Student: The target is a ricin B lectin domain-containing protein from Aspergillaceae, possibly just one domain of it: MMRSYLLAGLFAALCTPTYGLVFHDRLTQEVDGSKLSVLHGVDAETSVKFGSRTDSQTAGWKFDTDGYSDDQAIITPLSSSSTLACAVGSKCKLDLDGHPQVYRVTRVDQTNPIFTLQDVETSLYVSRSSDLNLELTEEQSDSTHFQLEKITGNDA

The starting nanobody, numbered sequentially along its chain, is: QVQLVETGGGLVQAGGSLRLSCAASGRISDDTAMAWFRQAPGTEREFVALIISEGSTAYADSVKGRFVISRDNDKNMAYLQMNSLKSEDTAIYYCGADEDYSSYLGLYPEHYDYWGQGTQVTVSS

Computed backbone of the complex, before any changes:
Amino acid sequence: MMRSYLLAGLFAALCTPTYGLVFHDRLTQEVDGSKLSVLHGVDAETSVKFGSRTDSQTAGWKFDTDGYSDDQAIITPLSSSSTLACAVGSKCKLDLDGHPQVYRVTRVDQTNPIFTLQDVETSLYVSRSSDLNLELTEEQSDSTHFQLEKITGNDA
Amino acid sequence: QVQLVETGGGLVQAGGSLRLSCAASGRISDDTAMAWFRQAPGTEREFVALIISEGSTAYADSVKGRFVISRDNDKNMAYLQMNSLKSEDTAIYYCGADEDYSSYLGLYPEHYDYWGQGTQVTVSS
């Protein structure tokens, strides 16, 4: 809910760098010996599910930390302004109106780039479900551990 | 291969300021991220500040509002202006460079392939 307030006539005093950055990554997990990515918009415009595709248009995500701490982000598809929305008891989906839901991104392994994603309001973990969707869970498990992988070929 | 050299460290009283410089061998492209990390004895290297391009920066919470990162691509330089220094800012400061500036991994030291040797900053009370 932070809003940037710039007052007219004092740009030199208020000329600051962007407070937060937008990061671009794929989210992956090892599932039954295969690396799967979290995909958006494959089966339906709002769908979010695991699959084998790796192209940035379906597997690329933005983590927008502007207005938040560096470990809190709104998560959006690289190719749209929709937002990842996870409600208790339902599979996660894209909110096409772009209403923000903030996730805490936490490193959980010092050796590998493995992170958890927690909904800030509920503290529940984003997790892989048995049918390869995303859902919220109370406890950490391998299904809540995501690798962040850089997006290649589109960042040059 | 890029070589990085940090300068500008030293002893300063609390509340004082220092400006660190990072000189790169060879040209730093506009797509290269430059970052500062720091390490106190007995701790891991921690993120301080990141700059991708002019106006695209990130800061650790502990330094926001006090430190300013900048770069001058014509001079192959990155800078860290440190103001209102506190004793907990005492550390060796390292400059790092990374060609893949858009990843969340840029906040973590193991993502960076190139490092300088570091420059000591000591803040006395």
């Amino acid at each position: 809910m932070m809003r940037s307030y710039l007052l007219a006539g004092l740009f030199a005093a208020l000329c600051t760098p962007t407070y937060g950055l937008v990061f671009h990554d794929r989210l992956t997990q090892e599932v039954d010996g295969s690396k799967l990515s979290v995909l958006h918009g494959v089966d339906a415009e709002t769908s979010v599910k695991f699959g084998s595709r790796t192209d940035s248009q379906t597997a690329g995500w933005k983590f927008d930390t502007d207005g938040y701490s560096d470990d809190q982000a709104i998560i959006t598809p690289l190719s749209s302004s929709s937002t990842l929305a996870c409600a208790v008891g339902s599979k996660c989906k894209l909110d096409l109106d772009g209403h923000p839901q903030v996730y805490r991104v936490t490193r959980v392994d010092q050796t590998n780039p493995i992170f958890t994603l927690q909904d800030v309001e509920t503290s529940l973990y984003v997790s892989r479900s048995s049918d390869l969707n995303l859902e919220l869970t109370e406890e950490q498990s391998d299904s809540t551990h995501f690798q962040l992988e850089k997006i290649t070929g589109n960042d040059a | 291969q890029v070589q990085l050299v940090e300068t500008g460290g030293g002893l300063v009283q609390a509340g004082g300021s220092l400006r660190l410089s990072c000189a790169a061998s060879g040209r730093i492209s506009d797509d290269t991220a430059m970052a500062w990390f720091r390490q106190a004895p007995g701790t891991e290297r921690e993120f301080v500040a990141l700059i991708i391009s002019e106006g695209s920066t990130a800061y650790a919470d502990s330094v926001k509002g006090r430190f300013v990162i900048s770069r001058d691509n014509d001079k192959n330089m990155a800078y860290l202006q440190m103001n209102s220094l506190k004793s907990e800012d005492t550390a060796i400061y390292y400059c790092g460079a990374d060609e893949d500036y858009s990843s969340y991994l840029g906040l973590y030291p193991e993502h960076y392939d190139y490092w300088g040797q570091g420059t000591q900053v000591t803040v006395s009370s």

Tutor: All structures and binding outcomes here are computed rather than measured.

Student: Would arginine in place of the binder's Ser103, in CDR3, make a stronger or weaker candidate?

Tutor: Far weaker, the predictions suggest. Ser103 hydrogen-bonds to the target's Asp25 and rests against its Lys150. With arginine, no reliable binding arrangement emerges. The long, positive side chain probably cannot fit beside that lysine.

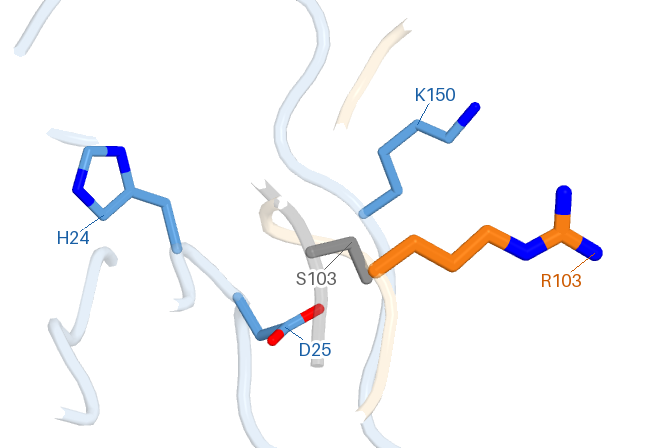
Arginine in place of Ser103 near target His24, Asp25 and Lys150, with the old side chain gray, the new one orange and target residues blue. In every panel, a dashed line is a polar contact in that particular model; some don't hold up in repeat predictions, and the text doesn't count them.

Student: Would aspartate in place of Tyr108, also in CDR3, bind better or worse than the running best?

Tutor: Much worse, as modelled. The tyrosine lies against the target's Arg107 and Phe115, and the variant has no dependable placement. Aspartate might seem a good partner for arginine, but it presumably cannot replace the ring's broad contact surface.

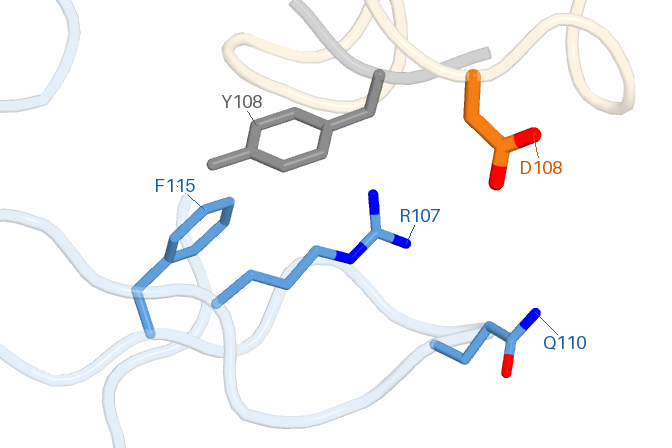
Aspartate in place of Tyr108, with target Arg107, Gln110 and Phe115.

Student: What is the effect on affinity of lysine in place of Tyr59, in CDR2?

Tutor: Essentially none is predicted. Tyr59 only grazes the target's Asp70, and lysine finds no lasting partner. The binder's Asp61 no longer sits near the similarly charged Asp70, but that brings no evident benefit. The starting design remains the running best.

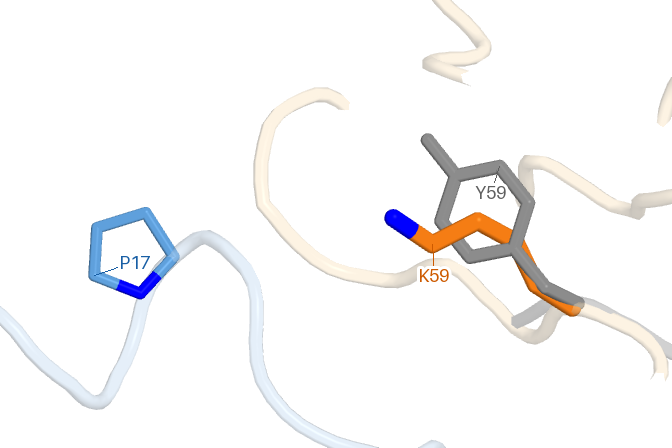
Lysine in place of Tyr59, with target Pro17.

Student: Is the candidate stronger or weaker with tyrosine in place of Ser103?

Tutor: Far weaker, it seems from the model. No trustworthy complex forms to replace the one in which serine meets the target's Asp25 and Lys150. Tyrosine keeps a hydroxyl, but on a bulky ring, which suggests that size matters here.

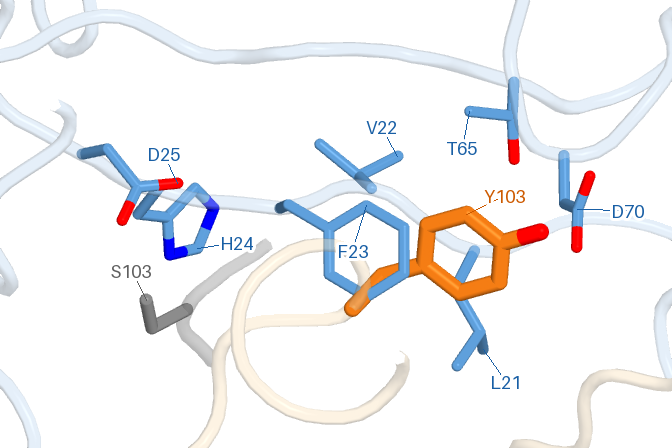
Tyrosine in place of Ser103, overlaid on the earlier design's pose, with target residues including Phe23, His24 and Asp25.

Student: Do phenylalanine in place of Tyr104 and asparagine in place of Tyr108 together bind better or worse?

Tutor: Much worse, by prediction. In CDR3, Tyr104 nestles among the target's Phe23, Phe63, Val105 and Leu148, and hydrogen-bonds to the backbone of Asp70. Tyr108 covers target Arg107 and Phe115. The variant gives up a hydroxyl at 104 and a ring at 108, and its position becomes uncertain. We cannot divide the blame between the changes.

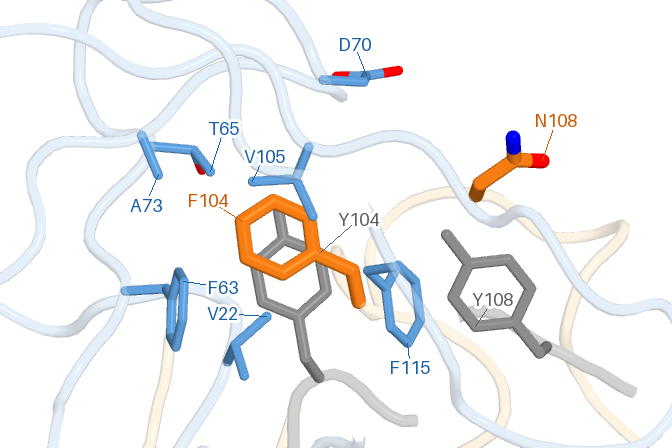
Phenylalanine in place of Tyr104 and asparagine in place of Tyr108, with target residues including Phe63, Asp70, Val105 and Phe115.

Student: How does methionine in place of Leu105, in CDR3, affect affinity?

Tutor: The predicted effect is positive, and this becomes the running best. Leucine touches the target's Pro113, Phe115 and Leu148, while methionine keeps Pro113 and Phe115. Nearby, binder Tyr101 and Ser102 gain contacts with target His24, although binder Asp100 stops resting against Lys150. A flexible hydrophobic side chain may let the loop settle more comfortably.

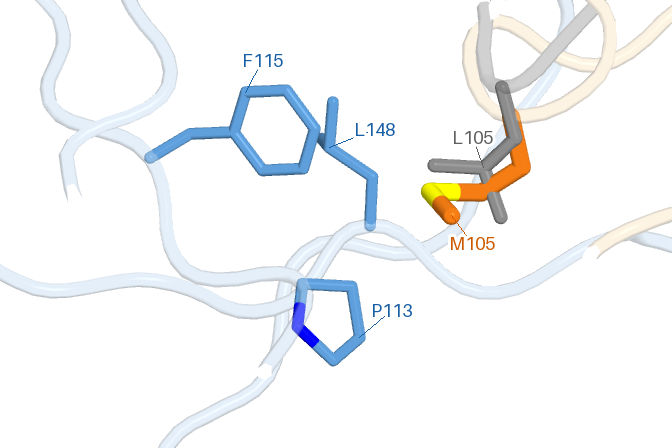
Methionine in place of Leu105, with target Pro113, Phe115 and Leu148.

Student: Would threonine in place of Tyr101 plus lysine in place of Leu107, both in CDR3, be stronger or weaker?

Tutor: Stronger, according to the predictions, so both are carried forward. Tyr101 touches the target's His24, Ile151 and Thr152 and hydrogen-bonds through its backbone to Lys150; threonine simply leans on Lys150. The binder's Lys107 keeps leucine's contact with target Phe23 and adds a hydrogen bond to the backbone of Asp70. Binder Asp61 also engages target Ser69 and Asp70, while some polar links go, including binder Tyr104's to Asp70. Lysine's greasy stem and charged tip seem suited to this spot, but neither change is tested alone.

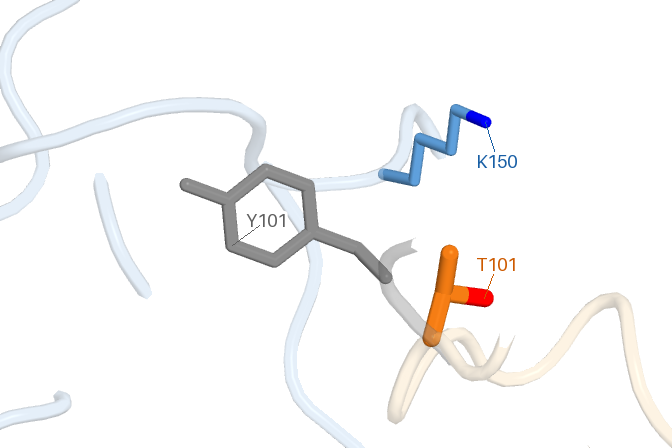
Threonine in place of Tyr101 near target Lys150, with the old binder overlaid on the new pose.

Student: Would aspartate in place of Tyr104 bind better or worse than the running best?

Tutor: It is expected to bind far worse. Tyrosine fills a hydrophobic pocket lined by the target's Phe23, Phe63, Val105, Phe115 and Leu148. With aspartate, the model finds no convincing way to dock the binder. A short, charged side chain would probably leave the pocket unfilled and be costly to bury.

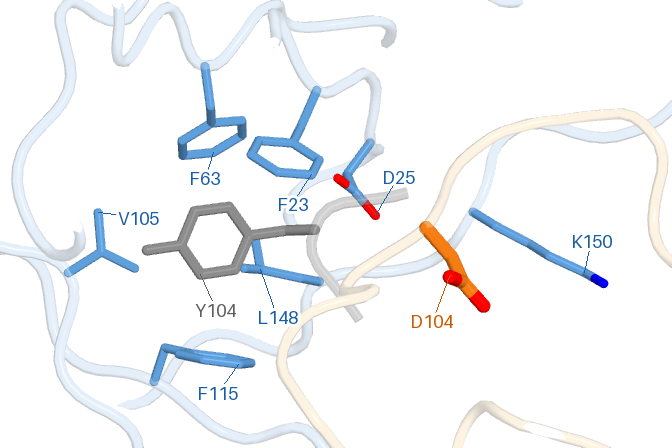
Aspartate in place of Tyr104, overlaid on the earlier design's pose, with target residues including Phe23, Phe63, Val105, Phe115 and Leu148.

Student: Is the effect of asparagine in place of His111, in CDR3, positive, negative or null?

Tutor: Null for predicted affinity, so it is not kept. Histidine has no persistent target contact. Asparagine hydrogen-bonds to the target's Lys150, binder Asp98 forms a salt bridge there, and binder Ser102 gains a bond to target His24. Such bonds may do little more than replace those made with water.

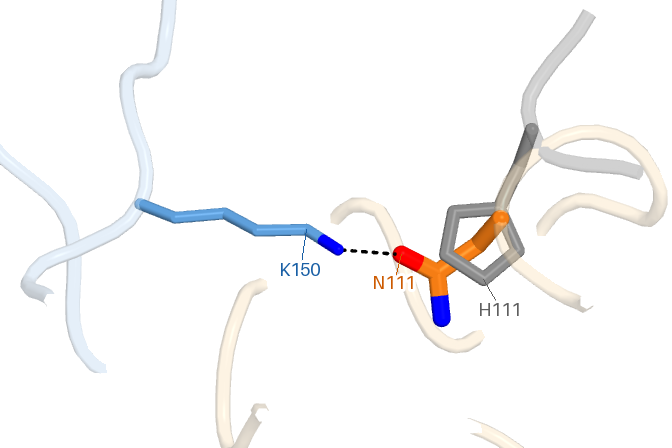
Asparagine in place of His111, with target Lys150.

Student: Does tryptophan in place of Tyr108 give a stronger or weaker candidate?

Tutor: A weaker one, in the calculations. Both rings lie against the target's Arg107 and Phe115, so the contacts do not explain the difference. Tyrosine may simply be the closer fit.

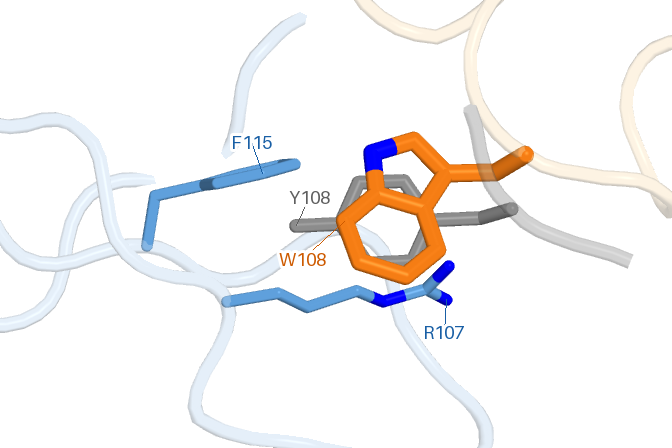
Tryptophan in place of Tyr108, with target Arg107 and Phe115.

Student: Is binding better or worse with arginine in place of Ser102, in CDR3?

Tutor: Better, as predicted, making this the new running best. Serine touches the target's His24 and shares a backbone-to-backbone hydrogen bond with it. Arginine keeps both, reaches across to target Leu21 and hydrogen-bonds to the backbone of Val22. That extra reach plausibly outweighs the lost contact between binder Leu50 and target Phe23.

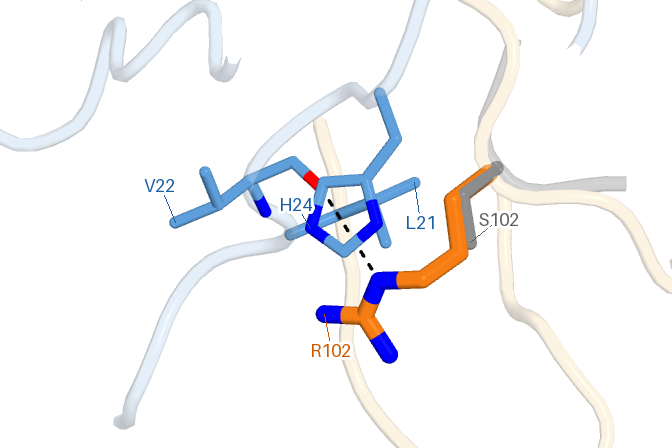
Arginine in place of Ser102, with target Leu21, Val22 and His24.

Student: What happens to affinity with valine in place of Ile52 and isoleucine in place of Thr57, both in CDR2?

Tutor: The computed effect is negative. Valine still touches the target's Leu21, and position 57 keeps its backbone hydrogen bond with that residue. However, binder Arg102 loses its hold on target Leu21 and Val22, which may matter more than the contacts gained with target Phe23 and Phe63. This variant alone cannot show which change is responsible.

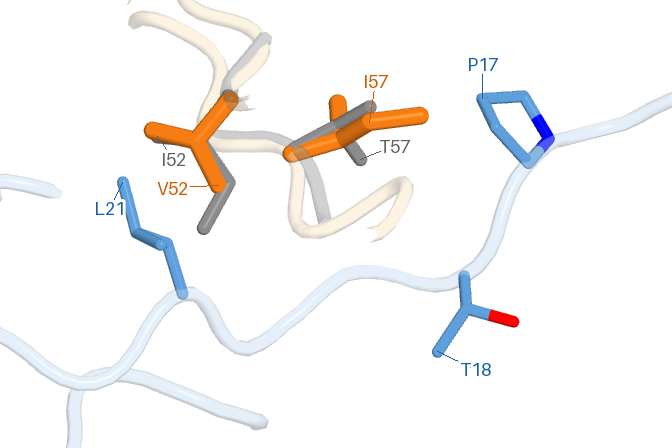
Isoleucine in place of Thr57 and valine in place of Ile52, with target Pro17, Thr18 and Leu21 and the old binder overlaid on the new pose.

Student: Is isoleucine in place of Thr57 stronger or weaker on its own?

Tutor: Weaker, the model indicates. Threonine's backbone bond with the target's Leu21 disappears, and isoleucine only brushes Tyr19, Gly20 and Leu21. Binder Ser56 loses Leu21, and Arg102 again loses Leu21 and Val22. Since the backbone bond survives in the previous variant, its loss cannot be the whole story; isoleucine may disturb the broader fit around Leu21.

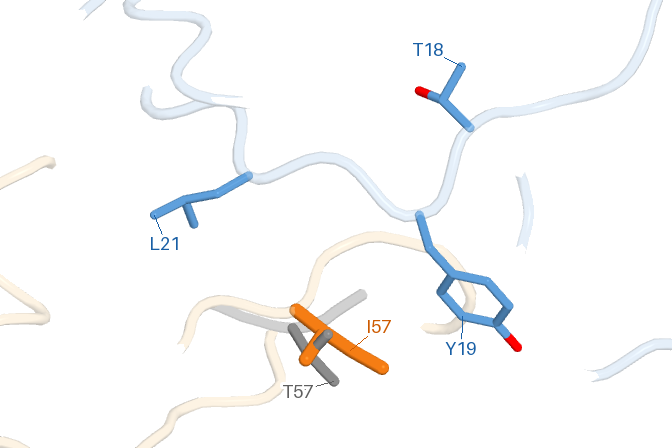
Isoleucine in place of Thr57, with target Thr18, Tyr19 and Leu21.

Student: Would leucine in place of Ser103 bind better or worse?

Tutor: Far worse is the prediction. Leucine cannot make serine's hydrogen bond to the target's Asp25, and the binder finds no credible resting place. Charged, aromatic and aliphatic replacements all fare badly here, and all are larger than serine. The space by target Asp25 and Lys150 appears to need something small and polar.

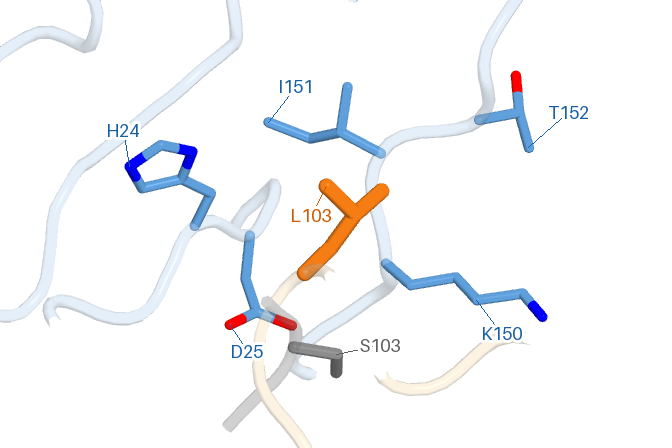
Leucine in place of Ser103, overlaid on the earlier design's pose, with target residues including His24, Asp25 and Lys150.

Student: What does glycine in place of Ala58, in CDR2, do to affinity?

Tutor: Nothing appreciable, as computed, and the running best stays. Alanine skims the target's Leu21 and Phe23; glycine skims Tyr19 and Leu21. Binder Ser56, Thr57 and Arg102 lose contacts with Leu21, while Leu50 gains target Phe23 and Thr101 gains Lys150. These may balance, so losing contacts at Leu21 does not always carry a penalty.

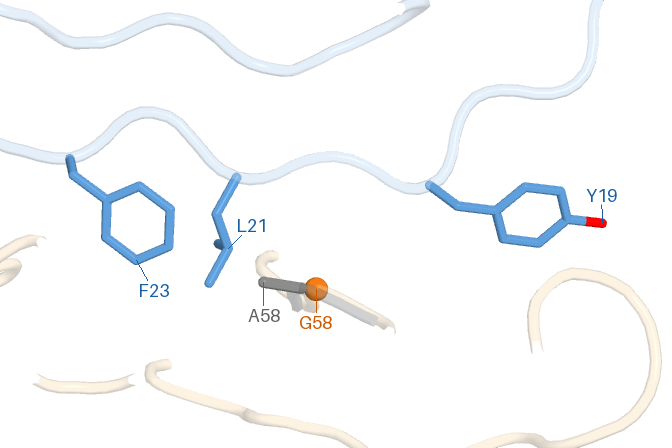
Glycine in place of Ala58, with target Tyr19, Leu21 and Phe23.

Student: Would methionine in place of Tyr104 be a stronger or weaker candidate?

Tutor: Weaker, it appears from the predictions, though less drastically than aspartate. Methionine keeps the target's Phe23, Leu148 and the backbone hydrogen bond to Asp25, and picks up Phe63, but misses Val105 and Phe115. Binder Arg102 also slips off target Leu21. A hydrophobic chain seems to fill this pocket only partly compared with tyrosine's ring.

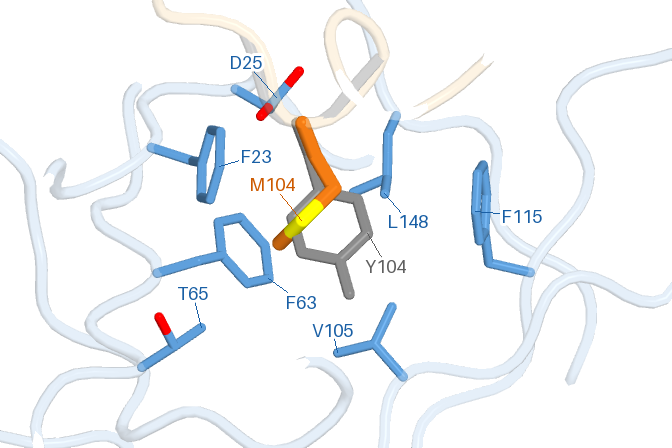
Methionine in place of Tyr104, with target residues including Phe23, Phe63, Val105, Phe115 and Leu148.

Student: Does tryptophan in place of Leu50, in CDR2, bind better or worse than the running best?

Tutor: Much worse, in the model. Leucine sits against the target's Leu21, whereas tryptophan meets Phe23 and the binder shifts position. Binder Ser56 loses Leu21, and Arg102 loses Leu21 and Val22. The large ring probably crowds this part of the interface.

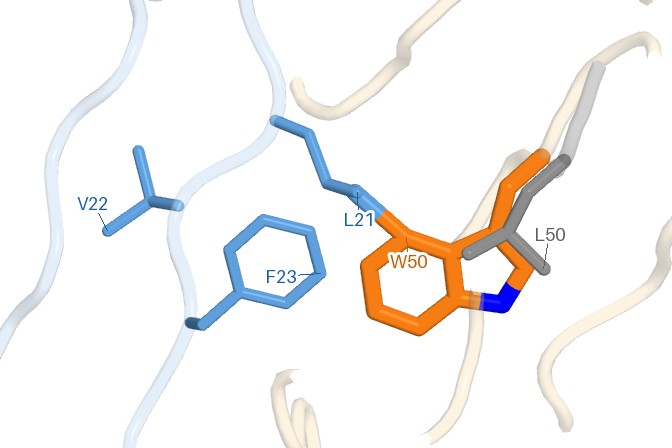
Tryptophan in place of Leu50, with target Leu21, Val22 and Phe23.

Student: What is the effect on affinity of serine in place of Ala33, in CDR1, together with isoleucine in place of Thr57?

Tutor: Negative, by prediction. Neither alanine nor serine at 33 holds a contact with the target. Isoleucine gives up threonine's backbone bond to target Leu21, and binder Leu50, Ser56 and Arg102 all lose touch with that residue. Isoleucine alone already does worse, so it is the likely cause, and serine does not rescue it.

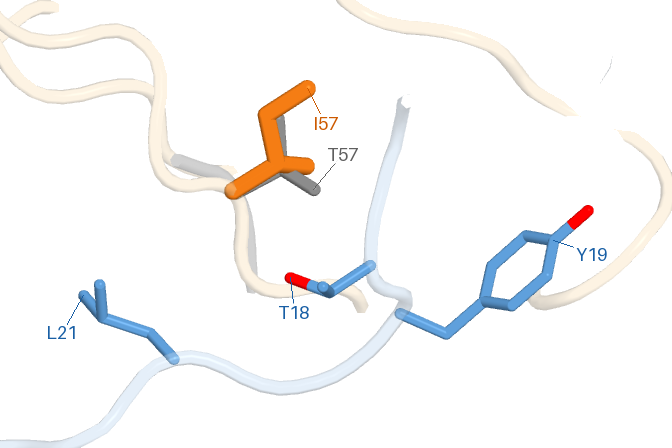
Isoleucine in place of Thr57, with target Thr18, Tyr19 and Leu21.

Student: Which design is best overall?

Tutor: The one with threonine in place of Tyr101, arginine in place of Ser102, methionine in place of Leu105 and lysine in place of Leu107. It is predicted to bind far better than the starting design, with a confidently modelled interface.

Its sequence is: QVQLVETGGGLVQAGGSLRLSCAASGRISDDTAMAWFRQAPGTEREFVALIISEGSTAYADSVKGRFVISRDNDKNMAYLQMNSLKSEDTAIYYCGADEDTRSYMGKYPEHYDYWGQGTQVTVSS

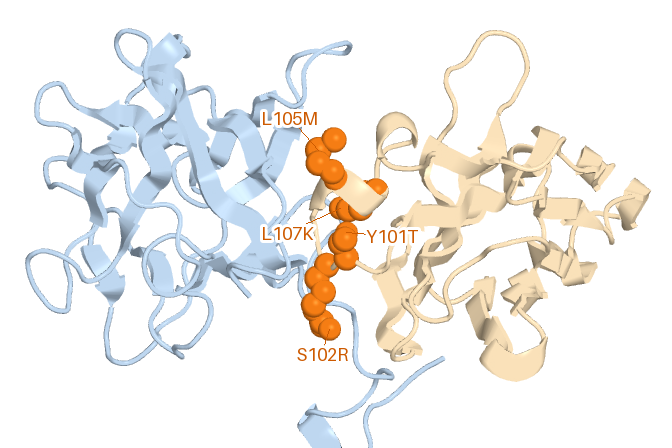
The whole final complex, with the target pale blue, the binder pale orange and the side chains that differ from the start as orange spheres.

Student: What does this target want from a binder?

Tutor: The predictions favor a CDR3 that covers its hydrophobic surface and hydrogen-bonds along the edges. Binder Tyr104 fills the pocket around target Phe23, Val105, Phe115 and Leu148. Flexible Met105 covers target Pro113 and Phe115, and Tyr108 lies on target Arg107 and Phe115. Position 103 favors a small serine bonded to target Asp25.

At the edges, they favor long side chains with polar tips: binder Arg102 reaches the backbone of target Val22, and binder Lys107, supported only in combination with Thr101, reaches that of Asp70. Binder Glu99 and Glu110 form salt bridges with target Lys150 and Arg107, respectively, though neither is varied here. In CDR2, Leu50, Ile52, Ser56 and Thr57 gather around target Leu21.

The predictions argue against bulk at binder positions 103 and 50, aspartate or methionine at 104, aspartate or tryptophan at 108, and isoleucine at 57. The changes tried at 58, 59 and 111 make little predicted difference, even when they add hydrogen bonds.